# Shaping a nanobody against chorismate mutase

The starting design is a nanobody that the model cannot place confidently on its target, chorismate mutase. Every structure and binding outcome here is computed, not measured.

Target: MSVRAVRGAIQLERDDADEIQQATAELMSTIMERNGFTKDDFISAWFTSTPDLHADFPAHGARLMGFTDVPLMCSVEIDVTGAMPRVVRVMAHVESDKPRGEVQHVYLRGAEALRRDIAQ

Starting nanobody: EVQLVESGGGVVQPGGSLRLSCAASGFPISSFSLYWYRQAAGIERELIASIARSGSTLYVDSVKGRFTISRDNSENTMYLQMNSLRAEDTGLYYCAATRSTRRPRRFRQYWGQGTLVTVSS

Co-folded model of the target and the binder:
């Protein structure tokens, strides 16, 4: 069984605890559906929030999806001038035999503009 | 005492519709985010829809466009309208309610007992 990395991001409209939880759950659900991953495939997930999001932890949204045994970490995103506001990002590592070029990274609700950044 | 009671489950043919209700007692749902989960035989319980206190909704891809979650705070009840039902929608449907917490490792949900939906051809 190989290890793969998957990235995702979602832009929110407000710094609101319910929206942070809901948006993060949507992001994780979409990653799982588009890649055929289950929660048991996940090794870890690392979330970042842009500095304008501080009403709640994105990890609470992952708990809604049942990520109770997966190590989760939340951090603030680097505060670069001109960067897209109100974004939650995730980097997750999973056990999967999927070829690296076939892993589908997920960018939702305005965050689609960040897709070209995955080459870094 | 916090209680959630689901109702409206039953047997329906493919393409049919059902409306599930989740009646809450012991707390006002206006203070909570609300969720529908589904559990098929042999599968883990999965989140399928949520509705925040603000009214914002989330749907997983498998139900988007077919299911509609709503809340009526005056009746202290949440609903799930299920249209265009498919065999794979068969399962136990649970409602859940949460409040925010600041602890990422502590997450508390209150759960109903489930209502069975069977879609059979």
């Amino acid at each position: 069984m190989s290890v793969r990395a998957v990235r995702g991001a979602i832009q929110l409209e407000r710094d609101d605890a319910d929206e942070i939880q809901q948006a993060t759950a949507e992001l994780m659900s979409t990653i799982m559906e588009r890649n055929g991953f289950t929660k048991d495939d996940f090794i870890s997930a690392w979330f970042t929030s842009t500095p304008d999001l501080h009403a709640d932890f994105p990890a609470h949204g992952a708990r809604l999806m049942g990520f109770t045994d997966v190590p989760l970490m939340c951090s603030v995103e680097i505060d670069v001038t001109g960067a897209m506001p109100r974004v939650v990002r995730v980097m997750a590592h999973v056990e999967s035999d999927k070829p690296r070029g076939e892993v589908q990274h997920v960018y939702l609700r305005g965050a689609e503009a960040l897709r070209r950044d995955i080459a870094q | 005492e916090v209680q959630l009671v689901e109702s409206g489950g039953g047997v329906v043919q493919p393409g049919g519709s059902l409306r599930l209700s989740c009646a809450a007692s012991g707390f006002p749902i206006s203070s909570f985010s609300l969720y529908w989960y589904r559990q098929a035989a042999g599968i883990e319980r999965e989140l399928i829809a949520s509705i925040a206190r603000s009214g914002s909704t989330l749907y997983v891809d498998s139900v988007k466009g077919r299911f509609t979650i709503s809340r009526d705070n005056s009746e202290n009840t949440m609903y799930l309208q299920m249209n265009s039902l498919r065999a794979e929608d068969t399962g136990l449907y649970y409602c859940a309610a949460t409040r925010s917490t600041r602890r990422p490792r502590r997450f508390r949900q209150y759960w109903g007992q489930g209502t069975l939906v069977t879609v059979s051809s």

Residues are numbered sequentially along each chain, not by an antibody scheme. Mutations are always in the binder, whose binding loops are CDR1, CDR2 and CDR3. Each mutant is made from and compared with the current lead, the best design so far.

## 1. A52Y+P104E

Neither Ala52 (CDR2) nor Pro104 (CDR3) has reliable contacts. What do an added ring and charge do?

Prediction: The mutant scores below the start, which stays. Its placement remains uncertain, so contacts offer no explanation.

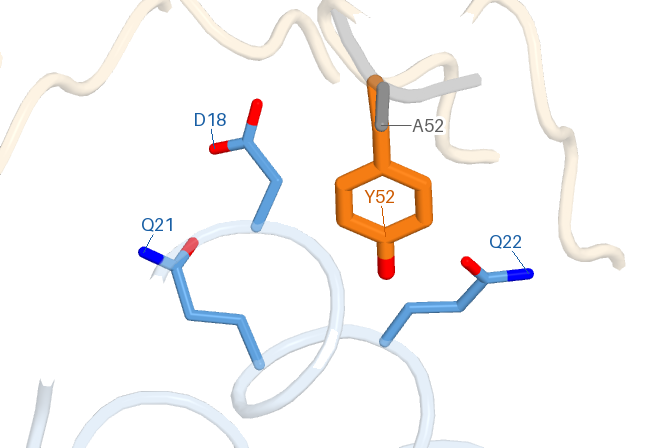
A52Y, old side chain gray and new orange, with target Asp18, Gln21 and Gln22 in blue. Here and below, any dashes link polar atoms that lie close in one sampled model; the text follows the consensus of the predictions, so the two can differ.

## 2. S54R+L58F

Ser54 and Leu58 in CDR2 also lack defined partners. What if both grow?

Prediction: This is a better predicted binder and becomes the current lead. Phe58 rests against target Glu26, perhaps outweighing repulsion between Arg54 and target Arg14.

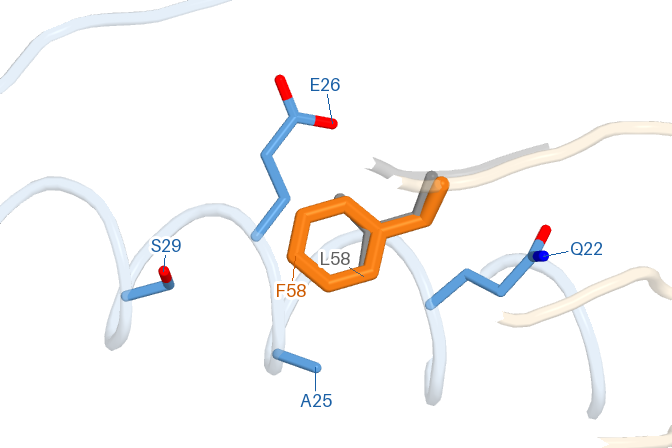
L58F with target Gln22, Ala25, Glu26 and Ser29.

## 3. R54D+T98M

Arg54 neighbours target Arg14, while Thr98 (CDR3) grazes target Gln21 and Leu64. How does reversing one charge and lengthening the other residue fare?

Prediction: The pair is expected to hurt badly. No reliable placement survives; methionine may crowd the interface.

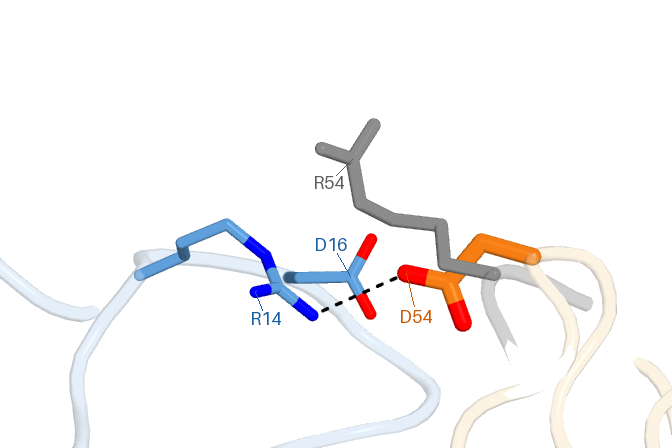
R54D with target Arg14 and Asp16.

## 4. S33Y+R105Q

Ser33 (CDR1) hydrogen-bonds to target Asp18, and Arg105 (CDR3) brushes target His60. What happens when both change?

Prediction: The mutant scores far below the current lead and has no clear placement. Tyrosine may not fit where serine bonded.

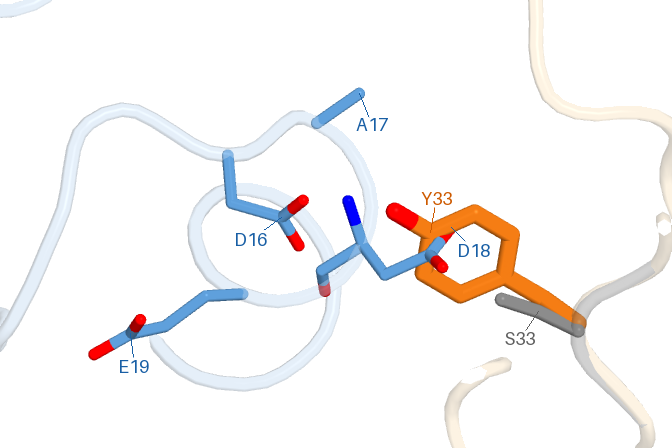
S33Y, laid onto the earlier pose, with target Asp16, Ala17, Asp18 and Glu19.

## 5. R54S+R105H

What follows from removing the binder arginines near target Arg14 and His60?

Prediction: The predicted effect is negative. His105 makes a backbone hydrogen bond with target His60, but binder Ser56 loses a bond to target Gln22, possibly the greater cost.

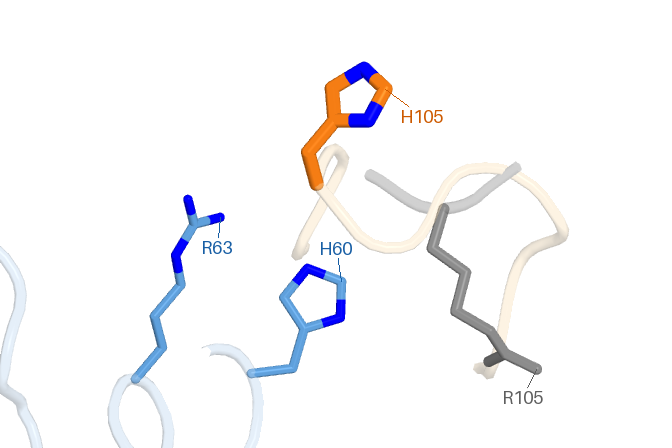
R105H, old binder laid onto the new pose, with target His60 and Arg63.

## 6. S50L+T98L

Ser50 (CDR2) hydrogen-bonds to target Gln22, and Thr98 skims target Gln21 and Leu64. How do two leucines compare?

Prediction: This is a much poorer predicted binder, with uncertain placement. Leucine lacks a hydrogen-bonding hydroxyl and may be too bulky at either site.

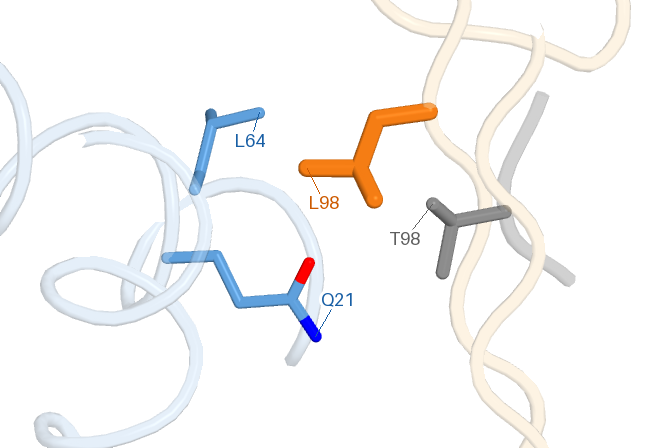
T98L with target Gln21 and Leu64.

## 7. R53A+S56G+F107L

In CDR2, Arg53 salt-bridges target Asp18 and Ser56 hydrogen-bonds to target Gln22. Phe107 (CDR3) lies against target His60, Arg63 and Leu64. What if all three shrink?

Prediction: Binding is less likely, by the model. Placement becomes unreliable, plausibly because polar anchors are gone.

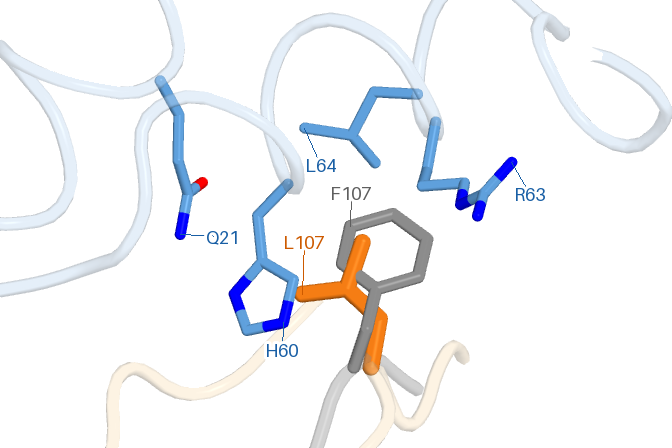
F107L with target Gln21, His60, Arg63 and Leu64.

## 8. S100T+F107L

Ser100 (CDR3) hydrogen-bonds to target Asp18, and Phe107 covers target His60, Arg63 and Leu64. What do these conservative swaps do?

Prediction: The mutant is a far better predicted binder and takes the lead. Thr100 hydrogen-bonds to target Gln21 and Asp56, Leu107 keeps target His60 and Leu64, and binder Thr98 settles against that leucine. The loop may fit more closely, though neither mutation can be credited alone.

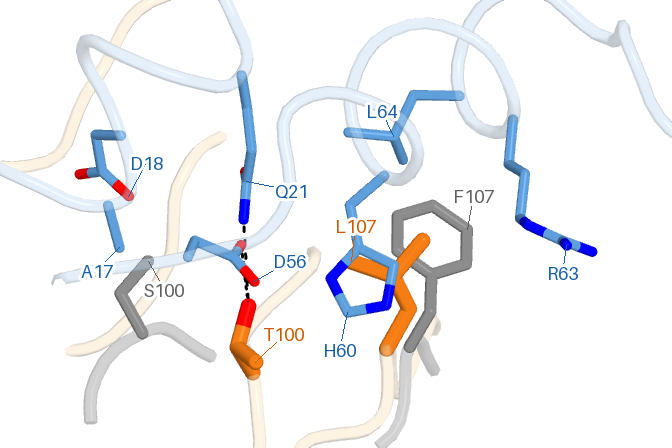
S100T+F107L with target Ala17, Asp18, Gln21, Asp56, His60, Arg63 and Leu64.

## 9. T98V+R106E

Thr98 contacts target Leu64, while Arg106 (CDR3) just reaches target His60. What comes of losing a hydroxyl and reversing a charge?

Prediction: The pair is expected to help and is kept. Val98 retains the leucine contact, probably a better hydrophobic match, while Glu106 stays peripheral. Binder Arg54 now leans on target Arg14, and binder Thr100 loses its bond to target Gln21.

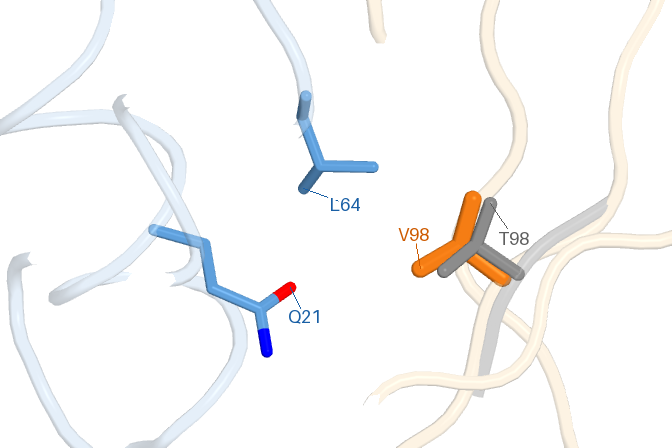
T98V with target Gln21 and Leu64.

## 10. R54S+R105H+E106I

Arg54 meets target Arg14, Arg105 bonds to target Ala55's backbone and rests on target Phe57, and Glu106 grazes target His60. What if all three charges go?

Prediction: The predicted effect is strongly negative. Ser54 and His105 make only glancing contacts, and binder Ser56 loses a bond to target Gln22. New hydrogen bonds, including a backbone bond from Ile106 to target His60, apparently cannot compensate.

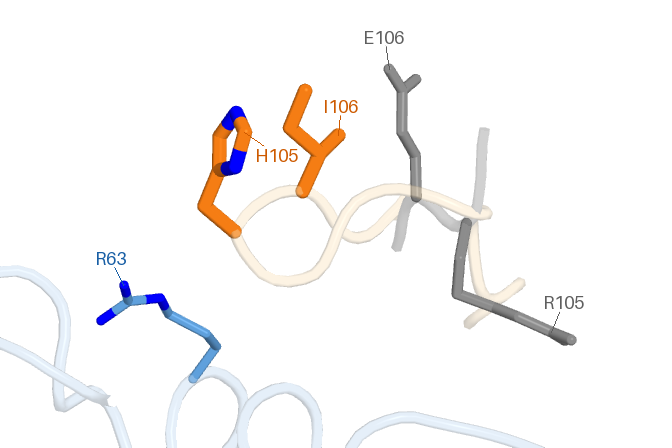
R105H+E106I, old binder laid onto the new pose, with target Arg63.

## 11. R54Q+F58N

Arg54 touches target Arg14, and Phe58 spans target Gln22, Ala25 and Glu26. How do two amides compare?

Prediction: The mutant scores far below the current lead. Asn58 hydrogen-bonds to target Glu26, but Gln54 finds no steady partner and binder Ser56 loses its bonds to target Gln22. The ring may have braced CDR2 against the helix.

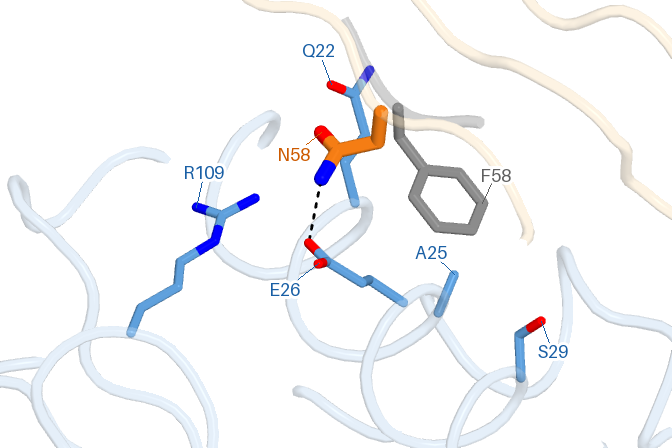
F58N with target Gln22, Ala25, Glu26, Ser29 and Arg109.

## 12. R103E+R105H

Arg103 (CDR3) has no steady partner, whereas Arg105 engages target Ala55 and Phe57. What does replacing both do?

Prediction: Binding is far less likely, by the model. Glu103 gains a backbone hydrogen bond with target His60, but His105 only brushes target Arg63 and Leu72. Histidine probably lacks arginine's reach.

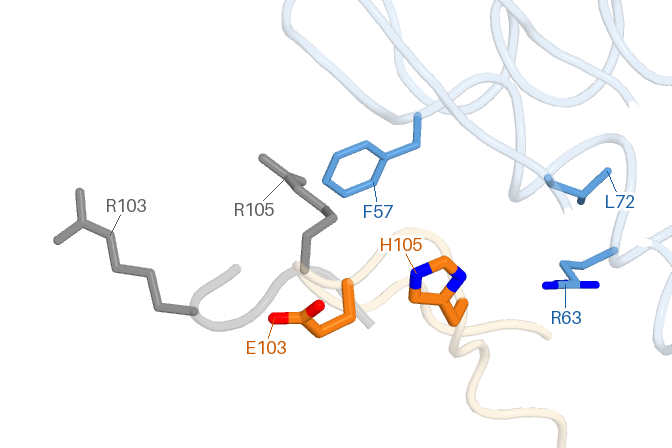
R103E+R105H, old binder laid onto the new pose, with target Phe57, Arg63 and Leu72.

## 13. R53N+L107S

Arg53 holds target Asp18 by a salt bridge and backbone hydrogen bond; Leu107 sits against target His60 and Leu64. How do smaller, neutral polar residues fare?

Prediction: They are expected to hurt severely. Placement becomes uncertain, plausibly because charge pairing and hydrophobic contact disappear together.

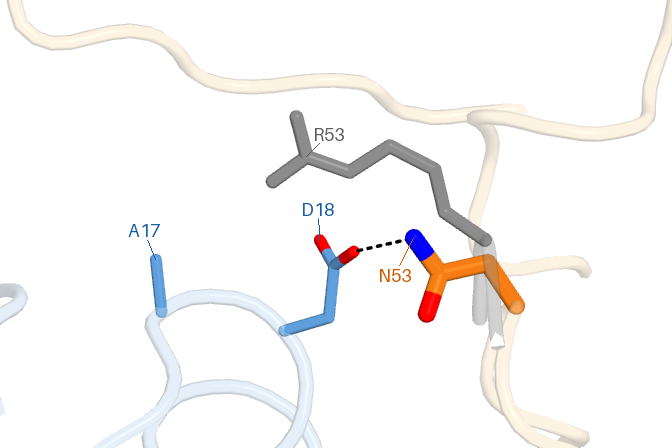
R53N with target Ala17 and Asp18.

## 14. A52G+T100L+L107M

Ala52 contacts target Asp18, Thr100 skims target Ala17, Gln21, Asp56 and His60, and Leu107 meets target His60 and Leu64. Does reshaping them matter?

Prediction: The mutant scores about level, and the current lead stays. Leu100 rests on target Asp56, Met107 keeps leucine's partners, and Gly52 makes only light contact. Gains and losses may cancel.

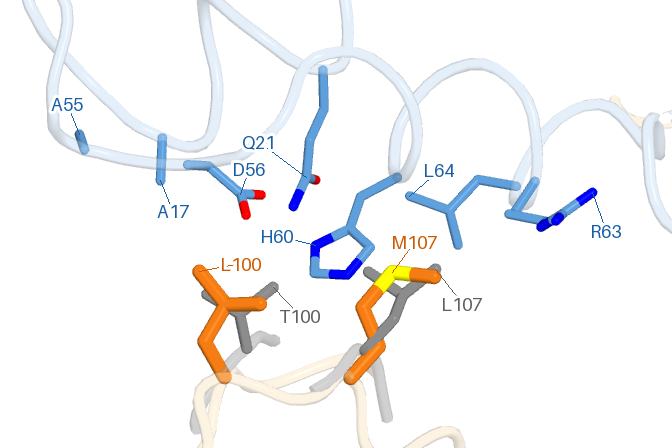
T100L+L107M with target Ala17, Gln21, Ala55, Asp56, His60, Arg63 and Leu64.

## 15. A52Y+R53K+R105V

Ala52 and Arg53 engage target Asp18, while Arg105 reaches target Ala55 and Phe57. What does this trio change?

Prediction: It gives a far poorer predicted binder. Tyr52 covers target Asp18, Gln21 and Gln22, perhaps displacing binder Ser50 and Ser56, which lose bonds to target Gln22. Lys53 forms no salt bridge, and Val105 merely grazes target His60.

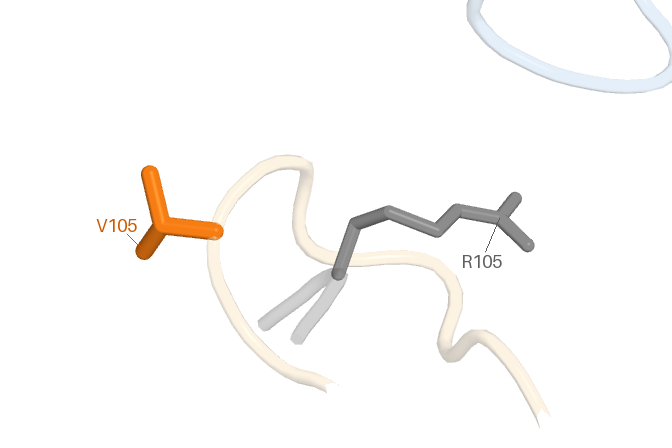
R105V, old binder laid onto the new pose, with no target residue near enough to draw.

## 16. A52L+R54T

Ala52 touches target Asp18, and Arg54 target Arg14. What if the first grows and the second shrinks?

Prediction: The predicted effect is roughly neutral, and neither mutation is kept. Leu52 spreads over target Asp18, Glu19 and Gln22, and binder Arg53 gains a salt bridge with target Asp16. These may offset Thr54's lighter contact and a lost bond from binder Ser56.

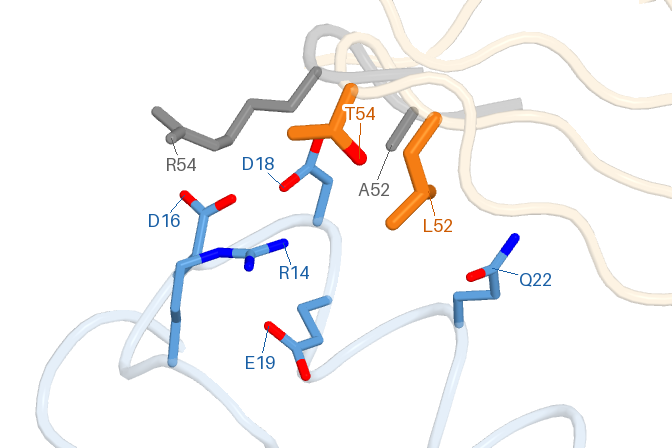
A52L+R54T with target Arg14, Asp16, Asp18, Glu19 and Gln22.

## 17. S56F+V98A

Ser56 hydrogen-bonds to target Gln22, and Val98 presses against target Leu64. What does redistributing their bulk do?

Prediction: The mutant is much less likely to bind, by the model. Phe56 contacts target Glu19, Gln22 and Arg109 without serine's bonds, and Ala98 hardly reaches target Leu64. Either loss could be responsible.

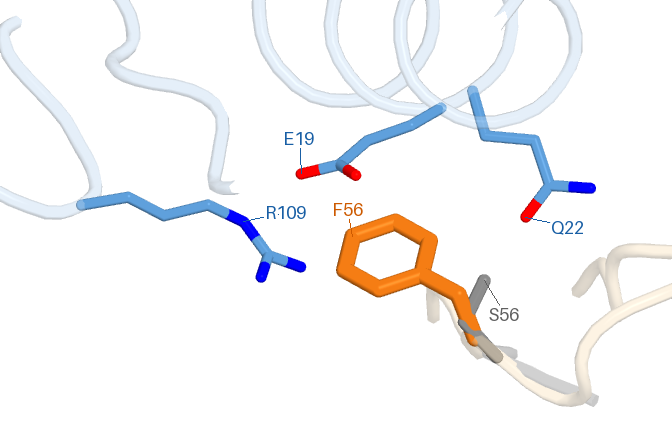
S56F with target Glu19, Gln22 and Arg109.

## 18. P28S+A52T+Q109I

Pro28 (CDR1) lacks a steady partner, Ala52 contacts target Asp18, and Gln109 (CDR3) contacts target Leu64. How do their replacements fare?

Prediction: The mutant scores above the current lead and replaces it. Thr52 meets target Asp18 and Gln22, while Ser28 and Ile109 make little or no contact. Binder Arg54 gains a salt bridge with target Asp16, and binder Phe58 reaches target Ser29, suggesting a snugger CDR2.

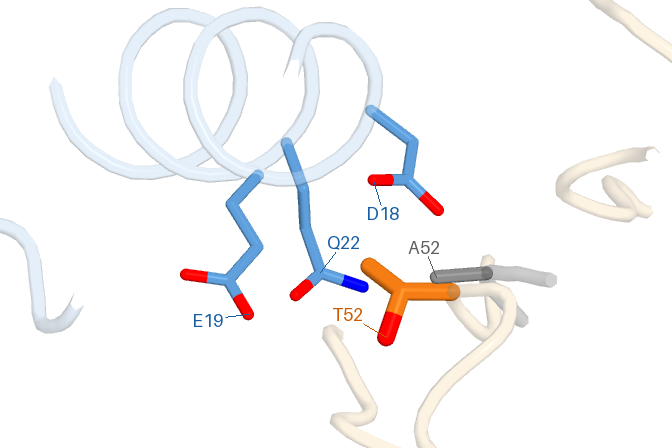
A52T with target Asp18, Glu19 and Gln22.

## What this target wants

The best design is mutant 18, carrying P28S+A52T+S54R+L58F+T98V+S100T+R106E+F107L+Q109I. It is a far better predicted binder than the start, with a confidently modelled interface.

Final nanobody: EVQLVESGGGVVQPGGSLRLSCAASGFSISSFSLYWYRQAAGIERELIASITRRGSTFYVDSVKGRFTISRDNSENTMYLQMNSLRAEDTGLYYCAAVRTTRRPRELRIYWGQGTLVTVSS

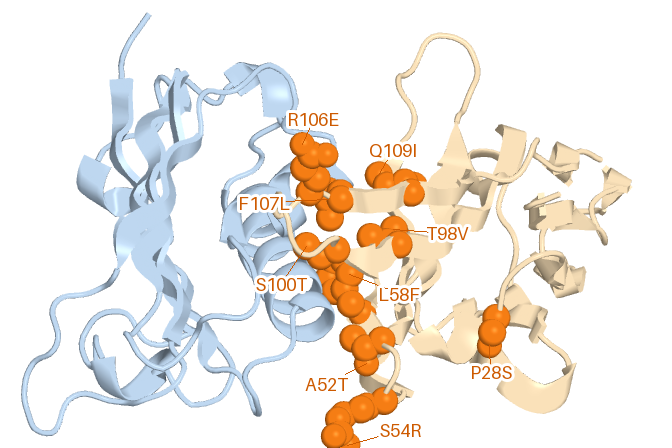
The final complex, target pale blue and binder pale orange, with side chains changed from the start as orange spheres.

Mutations always came in groups, so individual preferences are inferences. In the binder's CDR2, the predictions favor Arg53 pairing with target Asp16 and Asp18, small Ser50 and Ser56 hydrogen-bonding to target Gln22, and aromatic Phe58 lying along the same helix. Binder Thr52 and Arg54 fit well, though both positions tolerate some alternatives.

In CDR3, they favor medium hydrophobic residues, Val98 and Leu107, around target Leu64, which binder Tyr35 and Tyr37 also contact. Binder Thr100 offers a hydroxyl to target Gln21 and Asp56, and the long binder Arg105 reaches target Ala55 and Phe57.

The predictions argue against replacing binder Arg53 or Arg105, putting bulky residues at binder positions 33, 50 or 56, or placing tyrosine at 52. They also disfavor straying from valine's size at 98 and using small polar residues at 58 or 107.